# Tuning an antibody against a HicB family antitoxin

The target is a type II toxin-antitoxin system HicB family antitoxin, or possibly one domain of it.

Target sequence: MKLTVDIHKGEKFFIARVPELGVTTQGKTRQEAKKNLKEAVQLHLESMVEYMIEKGNVKFSNNRVISLSK

Starting antibody Fv, numbered sequentially along each chain: VH: QVQLVQSGAEVKKPGASVKVSCKASGYFFLYRRIHWVRQAPGQGLEWMGYIFPVLDMTEYNQKFKDRVTMTRDTSTSTVYMELSSLRSEDTAVYYCARLRQREGSLDYWGQGTLVTVSS VL: DVVMTQSPLSLPVTLGQPASISCRSSQSADDGNGYNYLHWFQQRPGQSPRRLIYKISNRASGVPDRFSGSGSGTDFTLKISRVEAEDVGVYYCSQNYHNIVTFGGGTKVEIK

Structure prediction before any mutation:
């Protein structure tokens, strides 16, 4: 999977964003903003999948979705 | 059933490298971080780092940063930990363990792989 | 870096008696969202570690109710209400902080 990273300086903080996931973070430095973005992206992807499994919307076997419901 | 099955024991000489495998089954491999933790004989647990397979994203303990590489093969649901420039103090059992994000904890552990580094 | 300090290092116990293990972290595990990533693992002789308690006080599936966790801030405790022979092993606390995992030094539980 490849994601777009957009980092720019706001008024006080660097703003880091992955538009494909709707994830936005900030940091006092560019590196801090990137680090925060990395953590937020990992959390987002893991939580999204865990939520879908918990609600019974999907089942997984060996990296494949074996059932879907909405 | 969630399983993490590791490769067999290895004996290495100082200065060599070792590559330990961890094959995952019973869950969605791509979207769970797999951590590596080692344990020297008679010692405690030492965290080495993790890989997040879907992004091929890694983070290493600074102690090992220059010597450790973690990779994955998505077609076989397998992660690898390679440790180079081995020393006798790298003799340990190496574990892979899955992080469950909701709980923030290592919920399933592999059986461990003994790596012995001897002259 | 977070440092996790366990005490005691060795804990000889009498069967049927309570046991208590302390874990202190150098930094709070609070992630700012009310979550606390302090966990306990059990390692029986010759086995892989297994998860015992997650997020301070939640027992993992299959863990007997004689195990309980408590604490807040930087001070945490694992208690065994009545020690059984199968409880022999080494117990580790662990903290996740910004994706970095740290372990305590371990507490060896033995039967007297």
């Amino acid at each position: 999977m490849k994601l777009t990273v957009d980092i720019h300086k706001g008024e006080k903080f660097f703003i880091a964003r992955v538009p494909e996931l709707g994830v936005t973070t900030q940091g006092k430095t560019r590196q801090e903003a990137k680090k925060n973005l990395k953590e937020a992206v990992q959390l987002h992807l893991e939580s999204m999948v865990e939520y879908m499994i918990e609600k019974g919307n999907v089942k997984f076997s060996n990296n494949r979705v074996i059932s879907l419901s909405k | 059933q969630v399983q993490l099955v590791q490769s067999g024991a290895e004996v290495k000489k100082p200065g060599a490298s070792v590559k330990v495998s961890c094959k995952a089954s019973g869950y969605f491999f791509l979207y769970r971080r797999i951590h590596w933790v080692r344990q020297a004989p008679g010692q405690g647990l030492e965290w080495m780092g993790y890989i997040f397979p879907v992004l091929d994203m890694t983070e290493y303990n600074q102690k090992f940063k220059d010597r450790v590489t973690m990779t994955r093969d998505t077609s076989t649901s397998t992660v690898y930990m390679e440790l180079s420039s081995l020393r006798s103090e790298d003799t340990a059992v190496y574990y892979c363990a899955r992080l469950r994000q909701r709980e923030g904890s290592l919920d399933y552990w592999g059986q461990g792989t003994l790596v012995t580094v001897s002259s | 870096d977070v440092v996790m300090t366990q005490s005691p290092l060795s804990l000889p116990v009498t069967l049927g008696q309570p046991a208590s293990i302390s874990c202190r972290s150098s930094q709070s595990a609070d992630d700012g969202n009310g979550y606390n990533y302090l966990h306990w693992f059990q390692q029986r002789p010759g086995q892989s570690p297994r998860r015992l308690i997650y997020k301070i006080s939640n027992r993992a599936s299959g863990v007997p109710d004689r195990f309980s966790g408590s604490g807040s801030g930087t001070d945490f405790t694992l208690k065994i209400s009545r020690v059984e022979a199968e409880d022999v092993g080494v117990y580790y606390c662990s903290q996740n902080y910004h994706n970095i995992v740290t372990f305590g030094g371990g507490t060896k539980v033995e039967i007297k």

Every structure and every effect on binding here comes from computational prediction, and none has been measured.

## The VH loops

Is it harmful or helpful to change VH Gly26 to Asp, Phe28 to Asp and Leu55 to Phe? Neither, apparently: predicted binding is about the same. The antibody has no reliable placement on the target before or after, so no contacts can be compared. The starting design stays.

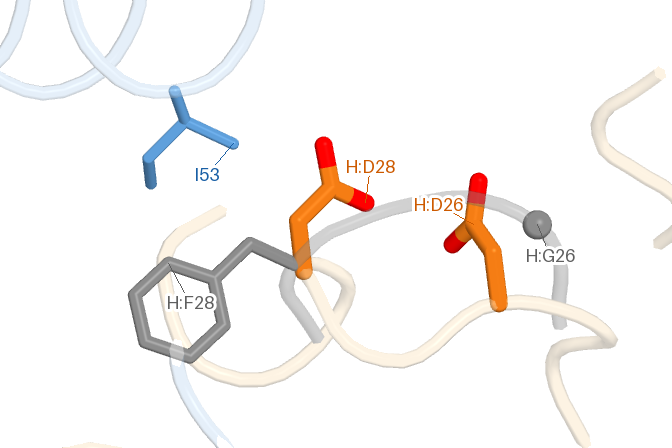
VH Gly26 to Asp and Phe28 to Asp near target Ile53, overlaid on the new pose, with old side chains gray, new ones orange and target residues blue. Here and below, any dashes link polar atoms that lie close in one sampled model; the text goes by what most predictions agree on, which may be fewer bonds.

What is the verdict on VH Phe28 to Leu, Phe29 to Ser and Gln101 to Glu? A hindrance, according to the prediction. Two aromatic rings go and a negative charge arrives, but with the placement still uncertain, contacts cannot explain the drop. The substitutions are discarded.

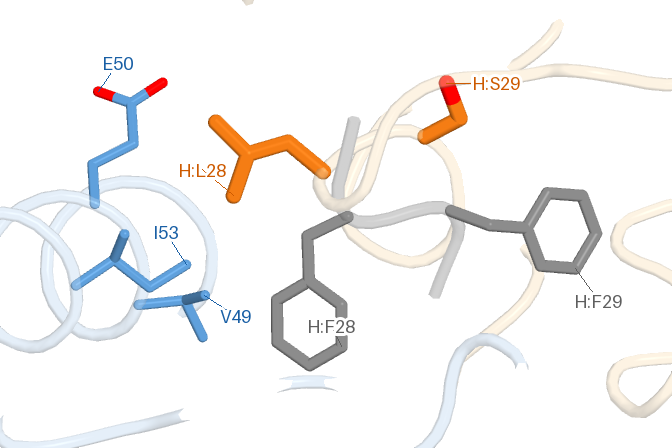
VH Phe28 to Leu and Phe29 to Ser, overlaid on the new pose beside target Val49, Glu50 and Ile53.

Does changing VH Arg32 to Tyr and Leu99 to Trp weaken binding? No, it is predicted to strengthen it. A well-defined pose emerges, with Tyr32 of CDR-H1 resting against target Glu50 and Trp99 of CDR-H3 grazing target Glu46. The broad rings may help the loops settle against this helix, though their separate contributions are unknown. This becomes the best design so far.

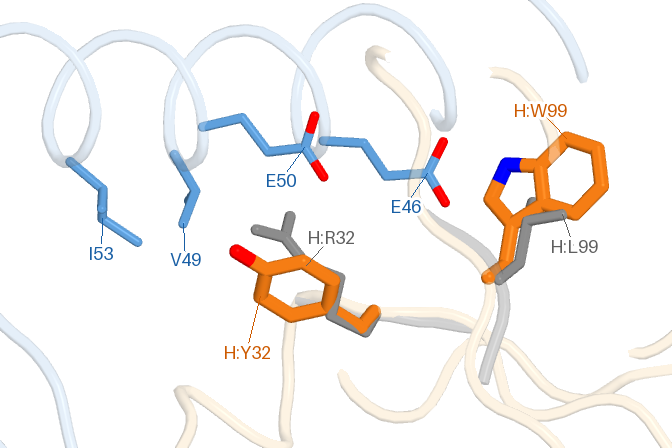
VH Arg32 to Tyr and Leu99 to Trp, with target Glu46, Val49, Glu50 and Ile53.

How is binding affected by VH Arg33 to Glu and Arg100 to Gln? Negatively, in the model. Arg33 had a salt bridge to target Glu46, and Arg100 one to target Glu50. The variant can make neither, and its pose becomes uncertain, plausibly because nothing takes their place. Both arginines stay for now.

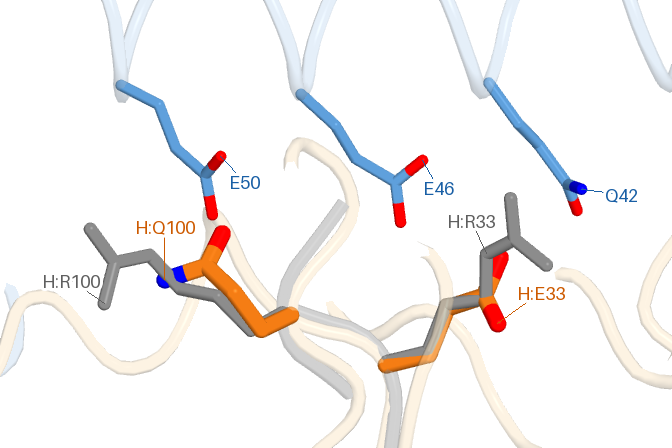
VH Arg33 to Glu and Arg100 to Gln, laid on the earlier pose near target Gln42, Glu46 and Glu50.

## CDR-H2 and its neighbors

Is the variant with VH Tyr50 to Lys and Phe52 to Arg predicted to bind more strongly? No, it appears to bind far more weakly. Tyr50 was hydrogen-bonded to target Gln42, while Phe52 lay across target Gln42, Leu45 and Glu46. Flexible, charged side chains are probably poor stand-ins for rings on this partly hydrophobic surface. No dependable pose remains, and the pair is rejected.

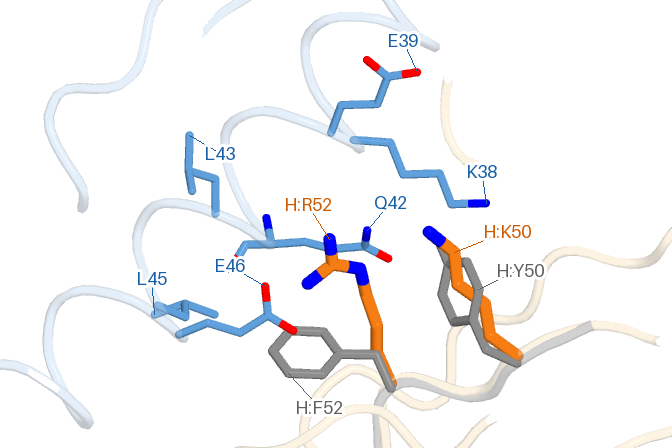
VH Tyr50 to Lys and Phe52 to Arg, laid on the earlier pose by target Lys38, Gln42, Leu45 and Glu46.

How do VH Met57 to His and VL Asn99 to Tyr alter the interaction? The predicted interaction is diminished. Met57 leaned on target Lys38 and Gln42, and Asn99, in CDR-L3, only brushed target Glu39 and Gln42. Either new ring might fit awkwardly, but the variant's placement is too uncertain to tell. Neither is kept.

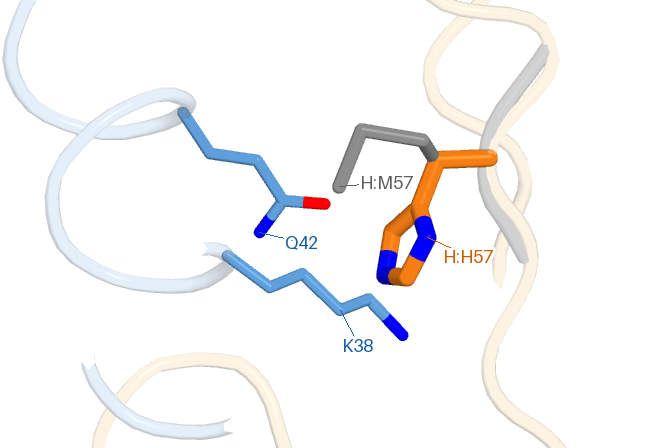
VH Met57 to His, laid on the earlier pose next to target Lys38 and Gln42.

Are VH Phe28 to Leu, Val54 to Thr and Met57 to Leu harmful or helpful? Harmful, the model suggests. Phe28 sat against target Phe60, Asn62 and Asn63, Val54 against target Met1, and Met57 against target Lys38 and Gln42. These modest changes of shape and polarity leave the pose unresolved, with no identifiable culprit. The best design so far stands.

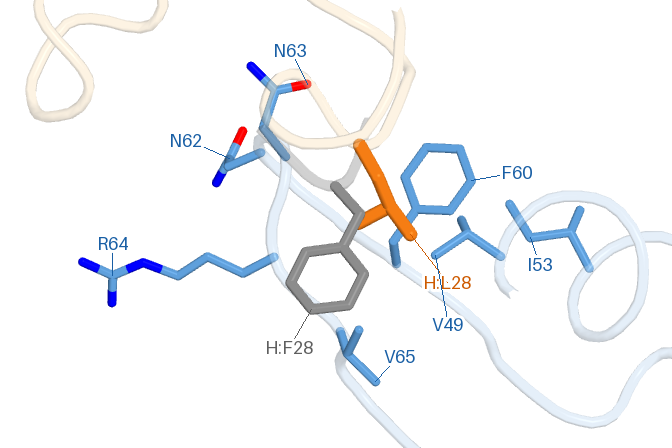
VH Phe28 to Leu among target Val49, Ile53, Phe60, Asn62, Asn63 and Val65.

Would VH Tyr27 to Lys, Val54 to Leu and Glu59 to Asp be a help or a hindrance? A predicted hindrance. Tyr27 made a backbone-to-backbone hydrogen bond with target Asn62, Val54 touched target Met1, and Glu59 formed a salt bridge with target Lys38. The shorter Asp may struggle to reach that lysine, but without a trustworthy new pose this is a guess. All three are dropped.

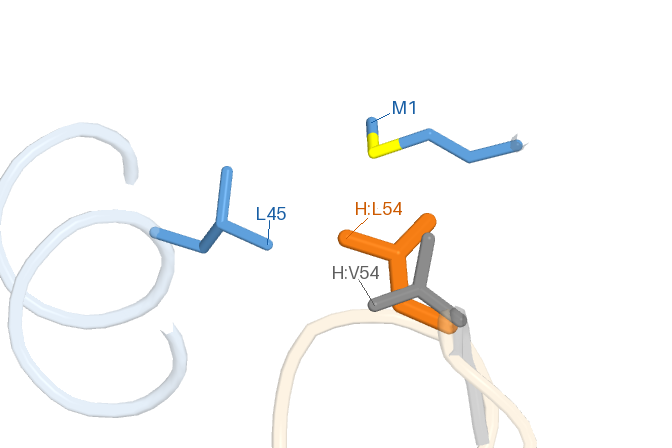
VH Val54 to Leu, laid on the earlier pose near target Met1 and Leu45.

## CDR-H1 and CDR-H3

Does combining VH Tyr27 to Lys, Phe28 to Trp and Tyr31 to Phe weaken binding? Yes, it is predicted to. Tyr31 nestled among target Met1, Leu45 and Val49, while Tyr27 and Phe28 met the target around Asn62. The variant cannot be placed with confidence. Trp may be too bulky at position 28, though nothing separates it from the other changes. The set is discarded.

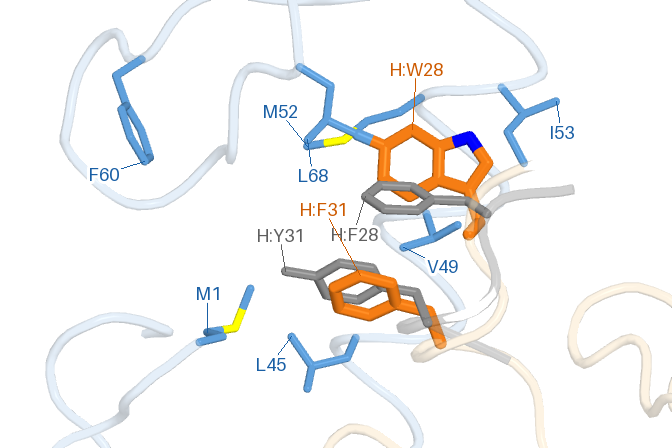
VH Phe28 to Trp and Tyr31 to Phe, with target Met1, Leu45, Val49 and Phe60.

How is binding affected by VH Phe28 to Ile, Arg33 to Asp and Arg100 to Thr? Very positively, in the prediction, and the pose shifts. Ile28 leaves target Asn62 and Asn63 for an entirely hydrophobic patch of target Val49, Phe60 and Val65. Asp33 forms a salt bridge with target Lys38, replacing the arginine's bridge to Glu46. Thr100 hydrogen-bonds to target Glu46, where Arg100 had paired with Glu50.

The backbone of VH Ala24, Ser25 and Gly26 now bonds to target Asn63, while VH Tyr27 and Phe29 lose their bonds to Asn62 and VH Leu30 leaves Asn63. So the arginines are dispensable, perhaps because this pose offers other partners. No single substitution can take the credit, and all three enter the best design so far.

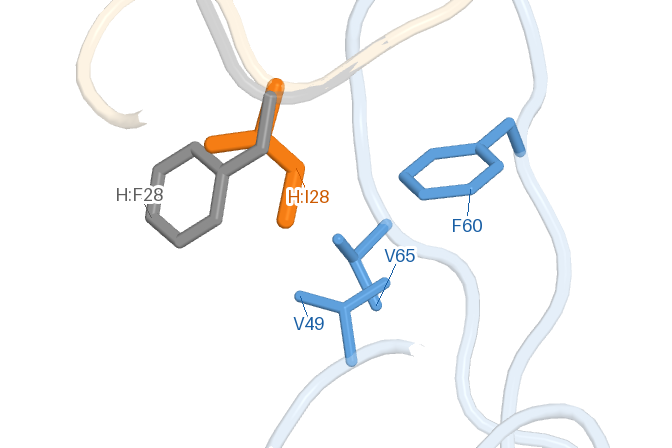
VH Phe28 to Ile, overlaid on the new pose with target Val49, Phe60 and Val65.

Is the variant with VH Tyr31 to Phe, Trp99 to Leu and Thr100 to Arg predicted to bind more strongly? No, it appears comparable. Phe31 keeps the contacts with target Met1, Leu45 and Val49, suggesting that the ring matters more than the hydroxyl. Leu99 preserves a backbone hydrogen bond to target Gln42, which needs no particular side chain. Arg100 trades the bond to target Glu46 for a salt bridge to Glu50, and VH Ser25 loses its bond to target Asn63. Nothing is carried forward.

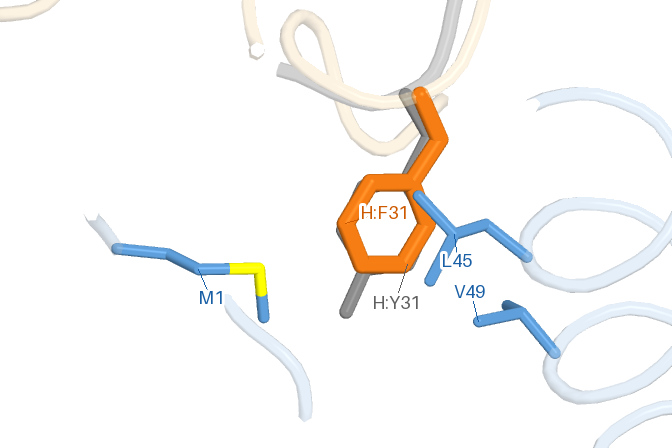
VH Tyr31 to Phe beside target Met1, Leu45 and Val49.

## Around target Lys38

How do VH Asp33 to Glu, VH Tyr50 to Trp and VL Asn99 to Leu alter the interaction? It is greatly diminished in the model. Glu33 retains the salt bridge to target Lys38 and Trp50 still lies against that lysine, while VL Leu99 moves from it to target Gln31, Lys34 and Lys35.

CDR-H2 gains contacts with target Val5, Lys34 and Val41. However, the salt bridge from VH Glu59 to target Lys35 disappears, as do hydrogen bonds from VL His98 to target Glu39 and VH Ser25 to target Asn63. The larger side chains may disturb this polar network, and they are rejected.

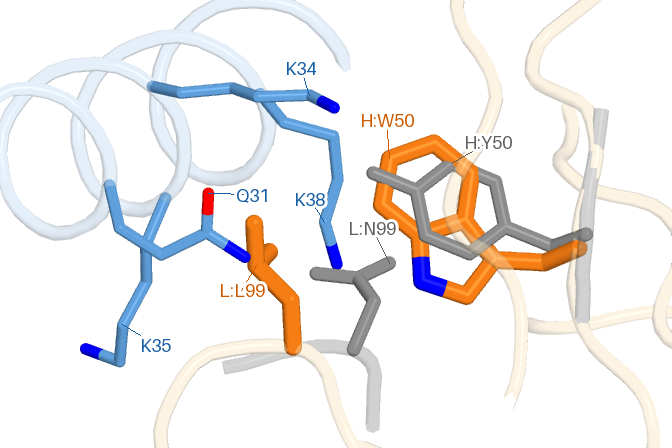
VH Tyr50 to Trp and VL Asn99 to Leu, overlaid on the new pose with target Gln31, Lys34, Lys35 and Lys38.

Are VH Tyr27 to Val and Met57 to Ser harmful or helpful? Very harmful, by the prediction. Position 27 only skims target Phe60 and Asn63 either way. Met57 lay along target Lys34 and Lys38, whereas the small Ser hardly reaches Lys38. VH Leu55 also loses target Val5, and VH Ser25 its bond to target Asn63. Packing lost without compensation may explain the drop, and the pair is set aside.

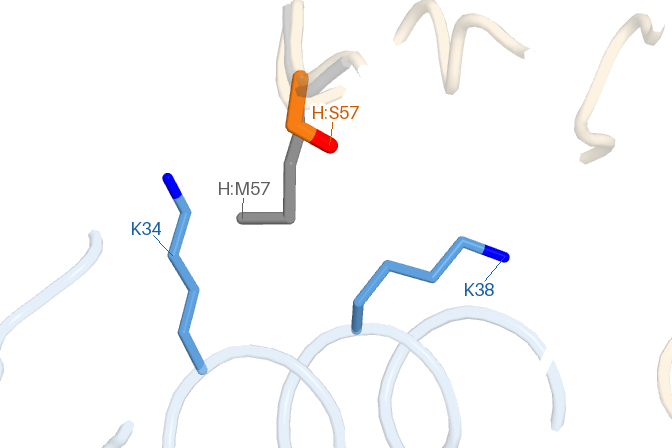
VH Met57 to Ser near target Lys34 and Lys38.

What is the verdict on VH Tyr31 to Arg, VH Phe52 to Val and VL Tyr35 to Val? A large predicted hindrance, with no settled pose. VL Tyr35 had no consistent target contact. VH Tyr31, though, covered target Met1, Leu45 and Val49, and VH Phe52 covered target Lys38, Val41 and Gln42. Losing those two rings is the likelier cause, and the best design so far is unchanged.

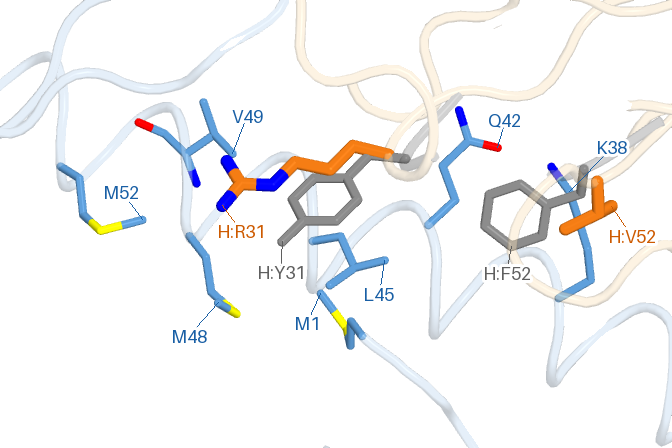
VH Tyr31 to Arg and Phe52 to Val, laid on the earlier pose with target Met1, Lys38, Gln42, Leu45 and Val49.

Does combining VH Tyr27 to Val, Asp33 to Lys and Met57 to Ser weaken binding? No, predicted binding strengthens, and all three are kept. Lys33 gives up the salt bridge to target Lys38, but lies along that residue and hydrogen-bonds to its backbone and to target Gln42. Ser57, which replaces methionine's packing, now hydrogen-bonds to target Lys38. So does VH Tyr50, and VH Glu59 adds a salt bridge to it. The Val27 backbone bonds to target Asn63, while VH Ser25 lets go.

Val27 and Ser57 fared much worse with Asp33, so Lys33 makes the difference in this background. It may free target Lys38 to engage CDR-H2.

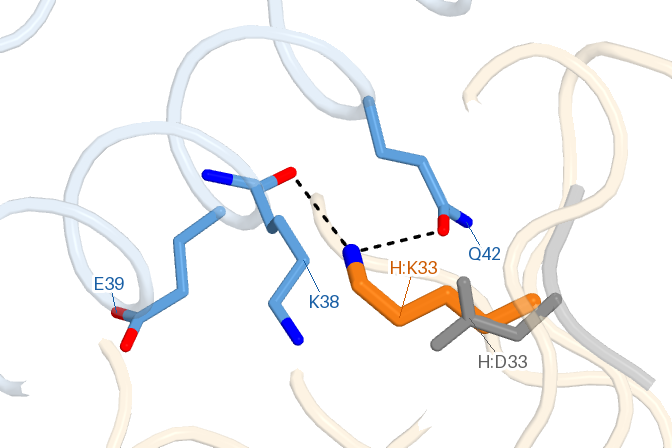
VH Asp33 to Lys with target Lys38, Glu39 and Gln42.

## What this target wants

That last variant is the best overall, with a confidently modelled interface and far better predicted binding than the start. It carries VH Val27, Ile28, Tyr32, Lys33, Ser57, Trp99 and Thr100, with VL unchanged.

Final sequence: VH: QVQLVQSGAEVKKPGASVKVSCKASGVIFLYYKIHWVRQAPGQGLEWMGYIFPVLDSTEYNQKFKDRVTMTRDTSTSTVYMELSSLRSEDTAVYYCARWTQREGSLDYWGQGTLVTVSS VL: DVVMTQSPLSLPVTLGQPASISCRSSQSADDGNGYNYLHWFQQRPGQSPRRLIYKISNRASGVPDRFSGSGSGTDFTLKISRVEAEDVGVYYCSQNYHNIVTFGGGTKVEIK

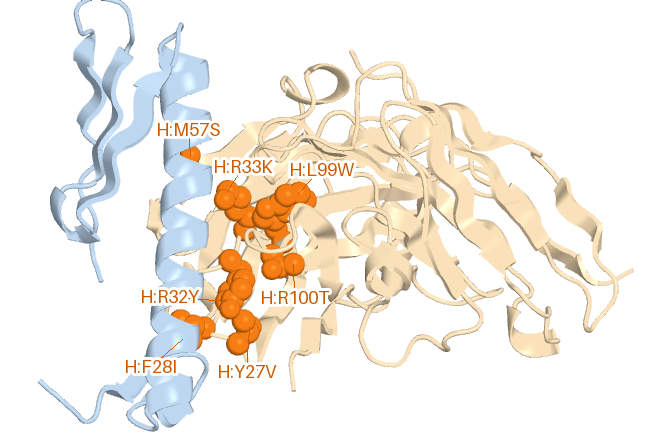
The final complex, with the target pale blue, the antibody pale orange and side chains that differ from the start as orange spheres.

The predictions favor hydrophobic cover from VH: Ile28 on target Val49, Phe60 and Val65, an aromatic ring at position 31 on target Met1, Leu45 and Val49, and Phe52 on target Lys38, Val41 and Gln42. VH Val54 and Leu55 extend that cover toward target Leu3 and Val5.

Along the target helix, they favor well-placed polar partners. VH Lys33, Tyr50, Ser57 and Glu59 surround target Lys38, with Glu59 also reaching Lys35, and VL His98 bonds to target Glu39. VH Tyr32 and Thr100 meet target Glu46, VH Gln101 lies along the helix, and VH Arg102 pairs with target Glu50. The backbone of VH Trp99 holds target Gln42, while VH Ala24, Val27 and Ser77 hold target Asn63.

The predictions argue against combinations that strip the rings from VH 31 and 52, add bulk around target Lys38, or introduce VH Val27 and Ser57 while keeping Asp33. Since the substitutions came in groups, these preferences are best read in the context of their neighbors.